Interviewer: The residue that stands out at this site is a phenylalanine on a target helix, exposed enough for a binder to cover. The target is the DUF1643 domain-containing protein from Clostridium, and the binder is a 74-residue minibinder. Here are both sequences.

Target: MGVIRYPKYTQRDLSRSLFDIKSDRCFKLSISLSRVKKNKVLIIGRNPKRLEDDSCNNVTKRIVKFLRAKEEYGNYISTVEMVNLFVVYDFEEVQYNKGYRNFICGNEDNFEIEGKRIKNDDVIKQAIEESSEIILAWGEPIKGIESLYNERIEKVLKILRECLIDSNEEKNIYTIGDLSVKGYPKHPLAWSFRDAVKVY

Starting binder: SNYDADNVYVEVGVMKTKRGLKYLVVIKDIETGKVFEIYNLTLKELEKLIEETKDPKLKRKMQEALEKMLEKMQ

In silico complex, binder last:
Amino acid sequence: MGVIRYPKYTQRDLSRSLFDIKSDRCFKLSISLSRVKKNKVLIIGRNPKRLEDDSCNNVTKRIVKFLRAKEEYGNYISTVEMVNLFVVYDFEEVQYNKGYRNFICGNEDNFEIEGKRIKNDDVIKQAIEESSEIILAWGEPIKGIESLYNERIEKVLKILRECLIDSNEEKNIYTIGDLSVKGYPKHPLAWSFRDAVKVY
Amino acid sequence: SNYDADNVYVEVGVMKTKRGLKYLVVIKDIETGKVFEIYNLTLKELEKLIEETKDPKLKRKMQEALEKMLEKMQ
């Protein structure tokens, strides 16, 4: 198997996930927690975190523990899915130029995984379309790419609004706790068990 | 990979990350722009990929793209 290990989850539990090992990117993490329960929760975050040992896997574990502790969700969750503004794991300072914009966002034209065209914005759109419970959790901008960060947010919010308009199904859009002063939802690492689930 | 080494273009870029330099290797169809491969590698991993590439034309194109990138970094 490639770079990614599954210390807590089997390949079957992660079978709906969309990893690209060659480019070291993750377009969607989907964790099947139960086959008999029906609730699915979509998190729209900043960028993926690697599935590793207990110390490195704490974002995913924190999300599941948080959701299970909330009365709105409890132990009824069948699936947790995460899609993100960016598809690369490990960047905090980037020598950014226009040539890498599409790579870190995951929106290259004609890119394929196993013969299927994949763009991050299409994956995000499909995940939103398939979900009725959506939590915005990208956090404040990464230093040095604030403009690109905010462009990504605007694009994702546009996709979300369009999906809400086109949907016959009711969708609930939440954040955890208060937005920051500048209006950004908390990243999952900043979630407190005392934070309320708030309507966005 | 189902592409002909005669019909591809290889680009090598570099990205600084908190874990060091990573090299982006993109192999594209010359005429259509179809992306056949994107790799995100350390320098060691890229050198190994080139070493393990069987097609001599593709290997040469990768070596040349890497050398150009390294010269630019000087």

Interviewer: Where does that phenylalanine sit in the starting complex, and what surrounds it?

Designer: It is the target's Phe103. In the starting model, the binder's Leu24, Ile38 and Asn40 all pack on it. Leu24 also covers the target's Tyr100, and Ile38 reaches the target's Phe111. Around this greasy patch are charges: the binder's Lys22 pairs with the target's Asp24, and the binder's Glu37 with the target's Lys22. Structures and binding outcomes here all come from computation; none has been measured. Each step starts from the reference, the best design so far, and replaces it only if predicted to bind better.

Interviewer: For my report, what is the expected effect on binding of threonine 32 to serine?

Designer: Thr32 is in a binder loop and only grazes the target's Asn110. The mutation is expected to have no real effect, so the reference stays. Ser32 makes the same marginal contact. Probably little changes because serine keeps the hydroxyl and loses only a methyl group.

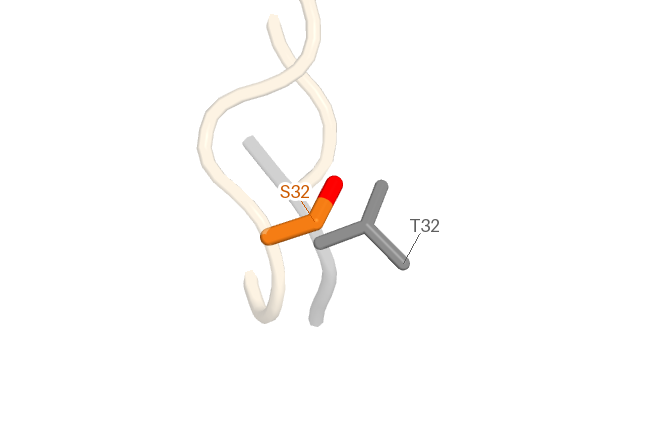
Threonine 32 to serine, with the old side chain gray and the new one orange; no target residue, which would be blue, is close enough to be drawn. Here and below, any dashes link polar atoms that lie close in one sampled model; the discussion ignores those that don't recur across predictions.

Interviewer: Next, a pair: arginine 19 to glutamate with leucine 24 to tyrosine. Predicted gain, loss or wash?

Designer: The binder's Arg19 packs on the target's Asp90 but sits near a like charge, the target's Arg50. Leu24 packs on the target's Tyr100 and Phe103. The prediction is a loss, and a large one; the reference stays. The model gives no dependable placement for either new residue. Glutamate would put a negative charge near Asp90, and tyrosine is bulkier than leucine, so either could hurt. This step cannot separate them.

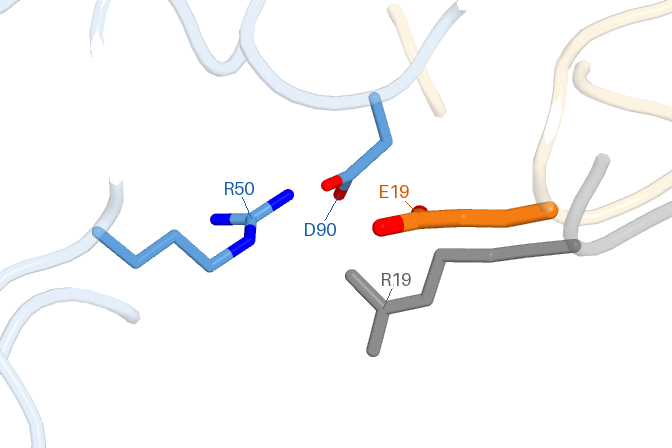
Arginine 19 to glutamate, laid onto the earlier design's pose, with the target's Arg50 and Asp90.

Interviewer: Statement: lysine 22 to tyrosine plus glutamate 37 to proline would impair recognition of the target. True, by the prediction?

Designer: These are the binder's two charged partners, Lys22 for the target's Asp24 and Glu37 for the target's Lys22. True, recognition is predicted to be impaired, and the reference stays. No reliable new contacts emerge. The likely reason is that neither tyrosine nor proline carries a charge to replace the lost pairings, though the share of each mutation is unknown.

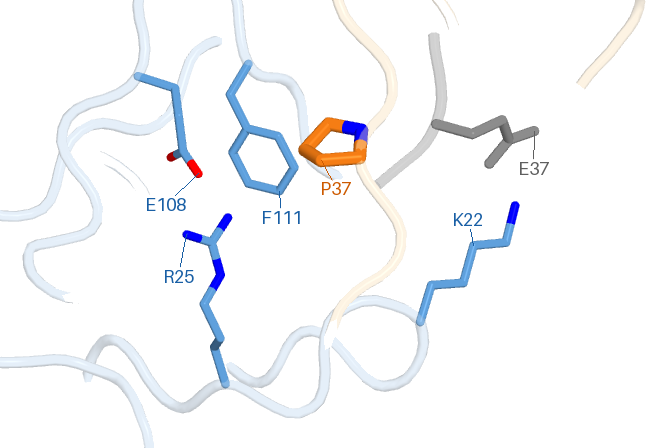
Glutamate 37 to proline, laid onto the earlier design's pose, with the target's Lys22, Arg25, Glu108 and Phe111.

Interviewer: Now lysine 16 to proline with isoleucine 38 to proline. What is the predicted impact on binding strength?

Designer: Lys16 makes only slight contact with the target's Glu93 and Gln95. Ile38 does far more: its backbone hydrogen-bonds to the backbone of the target's Ser23, and it packs on Ser23, Phe103, Glu108 and Phe111. Predicted binding strength decreases, so the reference is unchanged. The new interface cannot be read with confidence. Proline offers less greasy bulk than isoleucine, which may matter at 38, but the two mutations are not separated.

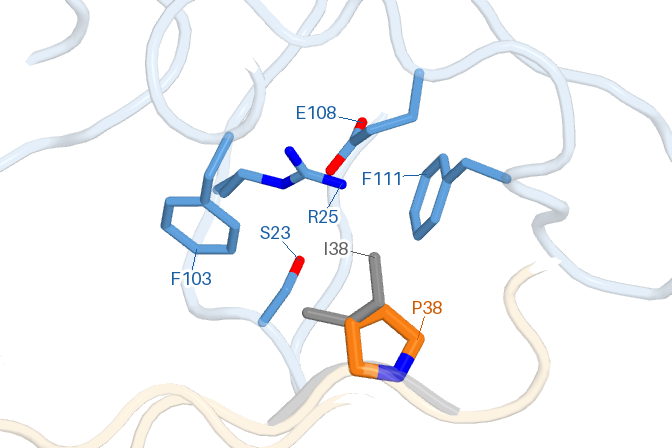
Isoleucine 38 to proline, with the target's Ser23, Arg25, Phe103, Glu108 and Phe111.

Interviewer: Take position 16 alone: lysine 16 to tyrosine. Tag it as predicted better, worse or tie.

Designer: The old lysine has the same slight contact with the target's Glu93 and Gln95. The tag is worse, by a wide predicted margin, and the reference holds. The model finds no trustworthy pose for Tyr16. Losing a positive charge near Glu93, or adding a bulky ring, may be to blame; the contacts do not decide between them.

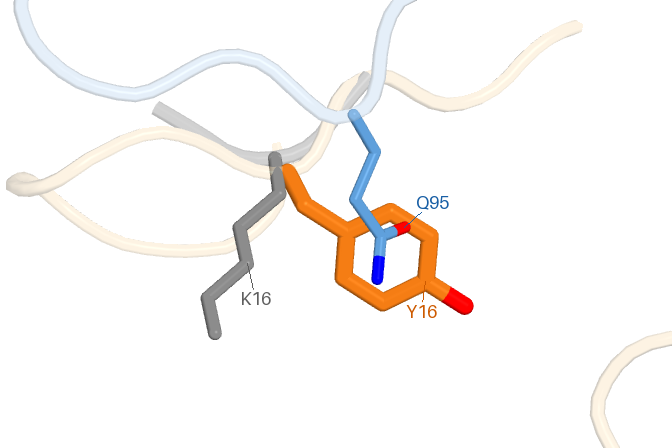
Lysine 16 to tyrosine, laid onto the earlier design's pose, with the target's Gln95.

Interviewer: What verdict do the predictions give leucine 24 to valine together with isoleucine 38 to proline?

Designer: Both old residues pack on the target's Phe103. Leu24 adds Tyr100, while Ile38 adds Ser23, Glu108, Phe111 and the backbone hydrogen bond to Ser23. The verdict is unfavourable: predicted binding goes down, and the reference remains. The replacement contacts are too uncertain to describe. Both new side chains are smaller, so thinner cover over Phe103 is a plausible cause, with no way to divide the blame.

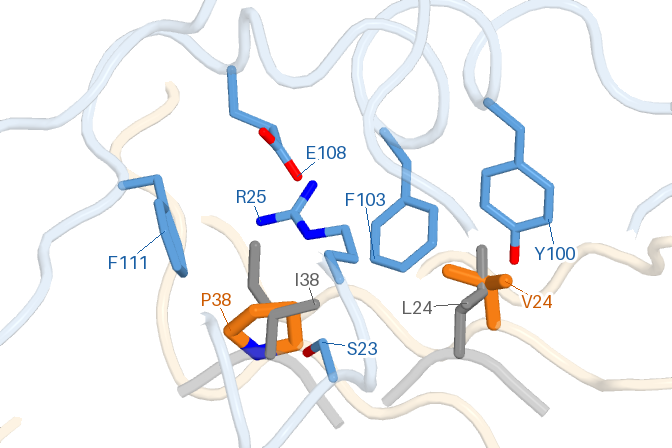
Leucine 24 to valine and isoleucine 38 to proline, with the target's Ser23, Arg25, Tyr100, Phe103, Glu108 and Phe111.

Interviewer: And isoleucine 38 to histidine, by itself: what is the expected effect on binding?

Designer: The residue being replaced is the one on the target's Ser23, Phe103, Glu108 and Phe111. The mutation is expected to diminish binding greatly, and the reference stays. His38 has no settled position in the model. Histidine is more polar than isoleucine, so it probably suits the greasy surface of Phe103 and Phe111 less well.

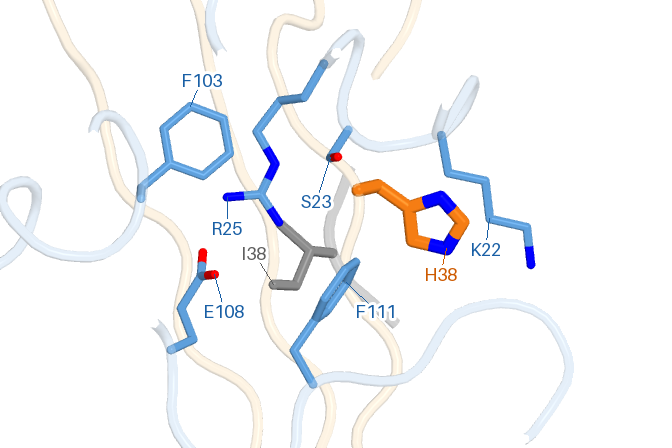
Isoleucine 38 to histidine, laid onto the earlier design's pose, with the target's Lys22, Ser23, Arg25, Phe103, Glu108 and Phe111.

Interviewer: Leucine 24 to methionine looks gentle. Predicted gain, loss or wash?

Designer: Leu24 lies against the target's Tyr100 and Phe103, and methionine is also greasy. Even so, it is a large predicted loss, and the reference is kept. No clear contacts can be assigned to Met24. Since greasiness is largely preserved, the shape of the side chain may matter here: leucine is branched, methionine is not.

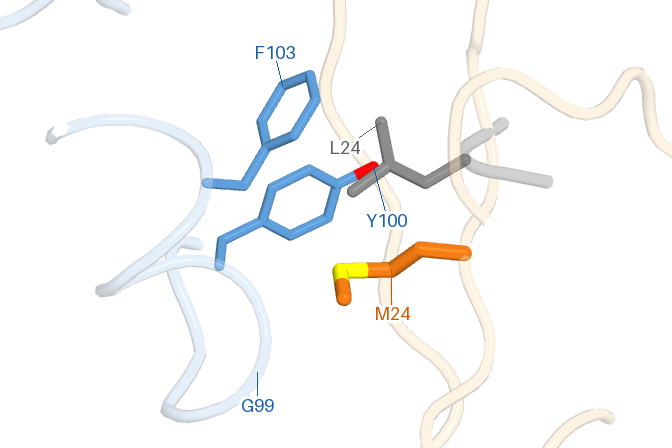
Leucine 24 to methionine, with the target's Gly99, Tyr100 and Phe103.

Interviewer: Statement: glycine 33 to alanine would impair recognition. True, by the prediction?

Designer: Gly33 is in a binder loop and has no lasting contact with the target. Not true; predicted recognition stays steady, and the reference is unchanged. Ala33 does not touch the target consistently either. One added methyl group away from the interface probably has little to disturb.

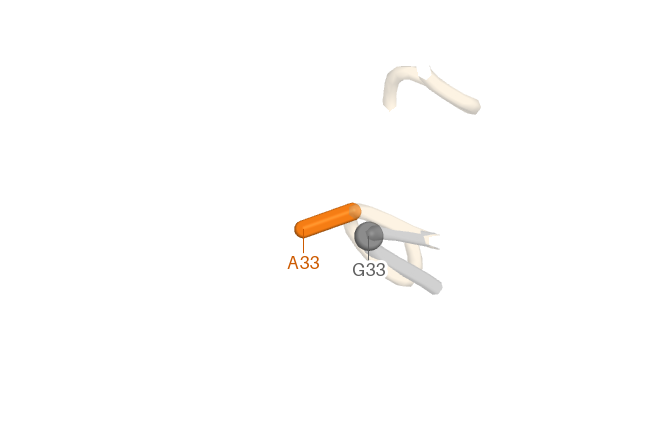
Glycine 33 to alanine, with the old binder laid onto the new pose; no target residue is close enough to be drawn.

Interviewer: Then glycine 13 to methionine with lysine 34 to tyrosine. What is the predicted impact on binding strength?

Designer: Gly13 only brushes the target's Tyr100, while the binder's Lys34 forms a salt bridge with the target's Glu112. Predicted binding strength decreases sharply, so the reference stands. The model does not resolve how either new residue would sit. Tyrosine cannot replace lysine's charge opposite Glu112, a likely cost, but the much larger residue at 13 may also contribute.

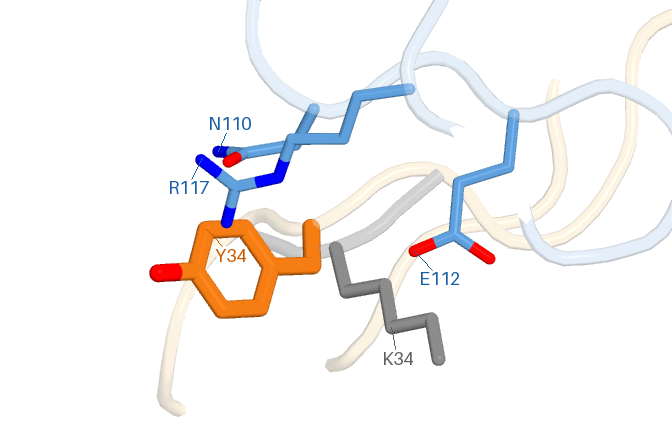
Lysine 34 to tyrosine, laid onto the earlier design's pose, with the target's Asn110, Glu112 and Arg117.

Interviewer: Back to 24, with leucine to aspartate. Predicted better, worse or tie?

Designer: The leucine covers the target's Tyr100 and Phe103. Worse, again by a large predicted margin; the reference stays. Asp24 gets no convincing pose. A negative charge in place of a greasy side chain is probably a poor match for those two rings.

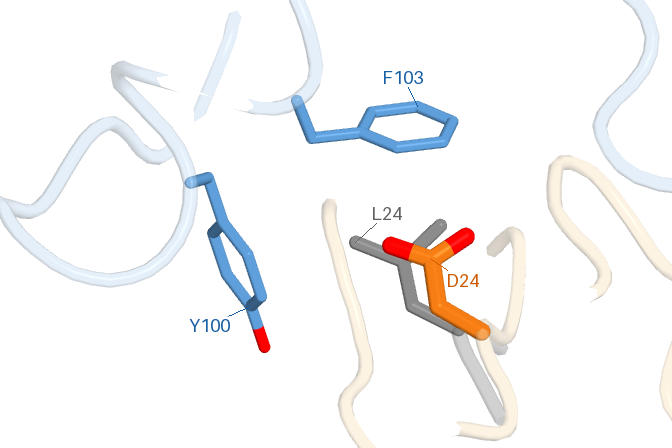
Leucine 24 to aspartate, laid onto the earlier design's pose, with the target's Tyr100 and Phe103.

Interviewer: What is the predicted verdict on valine 35 to alanine?

Designer: Val35, in a binder loop, packs on the target's Phe111. The verdict is strongly unfavourable: predicted binding goes well down, and the reference is retained. Ala35's contacts remain unclear. Alanine is smaller, so it likely covers less of Phe111, though the size of the drop is hard to explain from that contact alone.

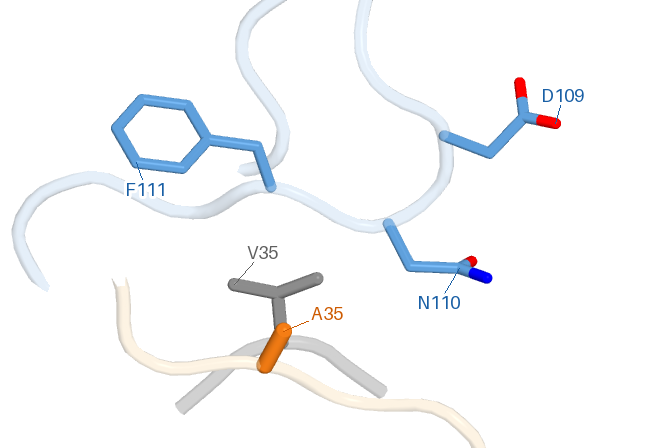
Valine 35 to alanine, laid onto the earlier design's pose, with the target's Asp109, Asn110 and Phe111.

Interviewer: Position 16 again, now lysine to histidine. What is the expected effect on binding?

Designer: The lysine barely meets the target's Glu93 and Gln95. The mutation is expected to enhance binding, and this design becomes the reference. The backbone at His16 now hydrogen-bonds to the target's Asn97, and the neighbouring Thr17 packs on the target's Glu93. These contacts may explain the gain, but they do not show what the histidine side chain itself contributes.

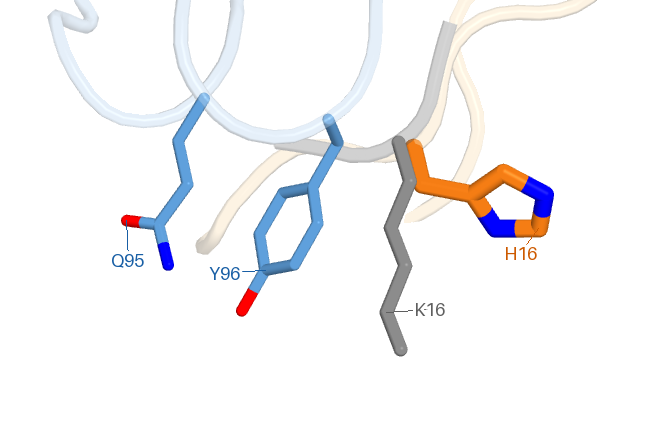
Lysine 16 to histidine, with the target's Gln95 and Tyr96.

Interviewer: On that new reference, valine 14 to proline with valine 26 to phenylalanine: predicted gain, loss or wash?

Designer: Val14 now just touches the target's Asn97 and Tyr100, and Val26 has no steady contact. It is a predicted gain, and the pair is carried forward into the reference. The backbone at Pro14 hydrogen-bonds to the target's Tyr100, and Phe26 packs on that same tyrosine, while the binder's Met15 lets go of it. An added ring against Tyr100 plausibly helps, but the two mutations arrive together and cannot be ranked.

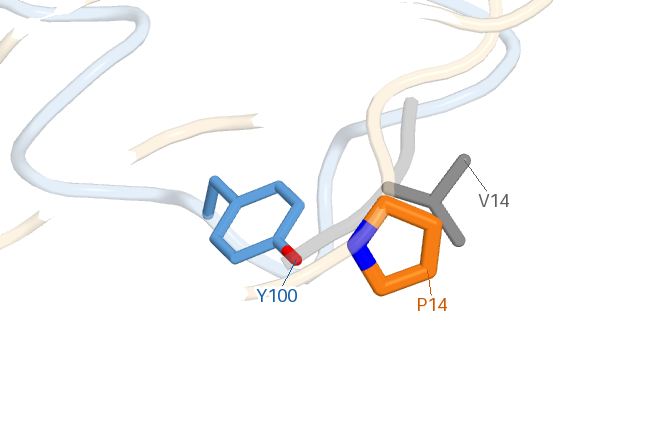
Valine 14 to proline, with the target's Tyr100.

Interviewer: Statement: proline 14 back to valine, plus leucine 24 to isoleucine, would impair recognition. True, by the prediction?

Designer: Pro14 holds its backbone hydrogen bond to the target's Tyr100, and Leu24 packs on Tyr100 and Phe103. True, recognition is predicted to be impaired; the reference keeps proline and leucine. Val14 retains the hydrogen bond, but Ile24 packs only on Phe103. The lost cover over Tyr100 is a reasonable suspect, though the return to valine is not cleared.

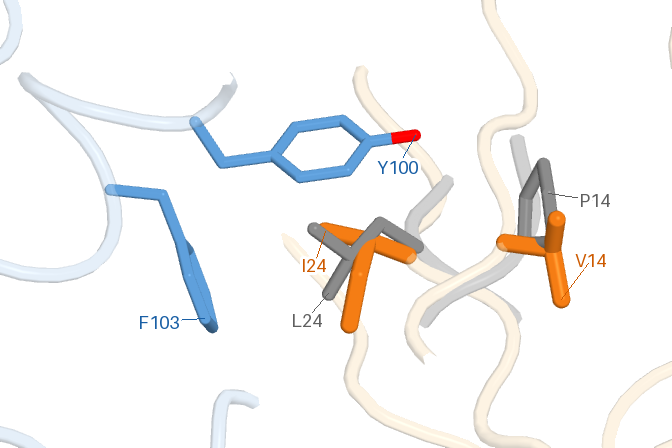
Proline 14 to valine and leucine 24 to isoleucine, with the target's Tyr100 and Phe103.

Interviewer: Methionine 15 to phenylalanine: what is the predicted impact on binding strength?

Designer: Met15 packs on the target's Glu93, Asn97 and Phe103. Predicted binding strength increases, and the mutation enters the reference. Phe15 packs on Asn97, Tyr100 and Phe103, and His16 now packs on Asn97 too. The likely reason is that an aromatic ring suits a surface offering both Tyr100 and Phe103.

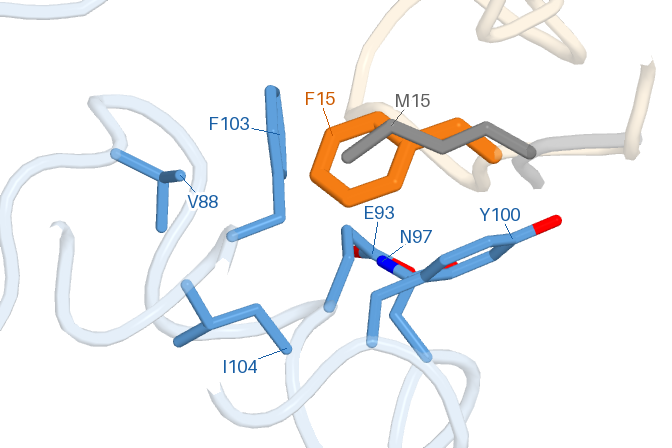
Methionine 15 to phenylalanine, with the target's Val88, Glu93, Asn97, Tyr100, Phe103 and Ile104.

Interviewer: Which design is best overall, and how does it compare with the start?

Designer: The best is the last reference, carrying Pro14, Phe15, His16 and Phe26. It is predicted to bind far better than the starting design, and its modelled interface is confident.

Final binder: SNYDADNVYVEVGPFHTKRGLKYLVFIKDIETGKVFEIYNLTLKELEKLIEETKDPKLKRKMQEALEKMLEKMQ

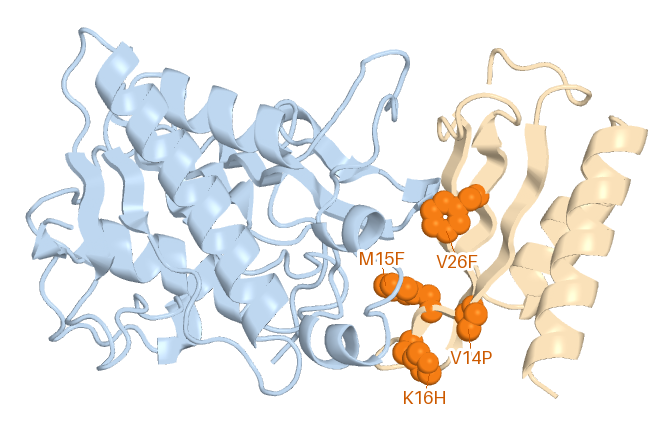
The whole final complex, with the target pale blue, the binder pale orange and the side chains that differ from the start as orange spheres.

Interviewer: So what does this target want from a binder?

Designer: The predictions favor greasy and aromatic cover over the target's Tyr100 and Phe103. Leucine is the safest choice at binder position 24: methionine and aspartate each fail alone, and tyrosine, valine and isoleucine fail in pairs. Position 38 wants isoleucine, which spans Phe103 and Phe111; histidine fails alone and proline only in company. Phenylalanine is favored at 15, and at 26 with less certainty, because it arrives with Pro14.

Around that core, keep the charges matched. Lys22 and Glu37 still pair with the target's Asp24 and Lys22 in the final model, though they are only tested together. Asn40 also keeps its hydrogen bonds to the target's Lys22 and Ser23, but is never mutated.

At 16, histidine is favored and tyrosine is not. At 35, avoid trimming valine to alanine. Lysine at 34 is worth keeping, with doubt, since its replacement is tested alongside a change at 13. The loop positions 32 and 33 tolerate the small changes tried, so they offer little to gain. Above all, avoid putting charge or polarity against the phenylalanines, and do not assume that one greasy side chain can stand in for another.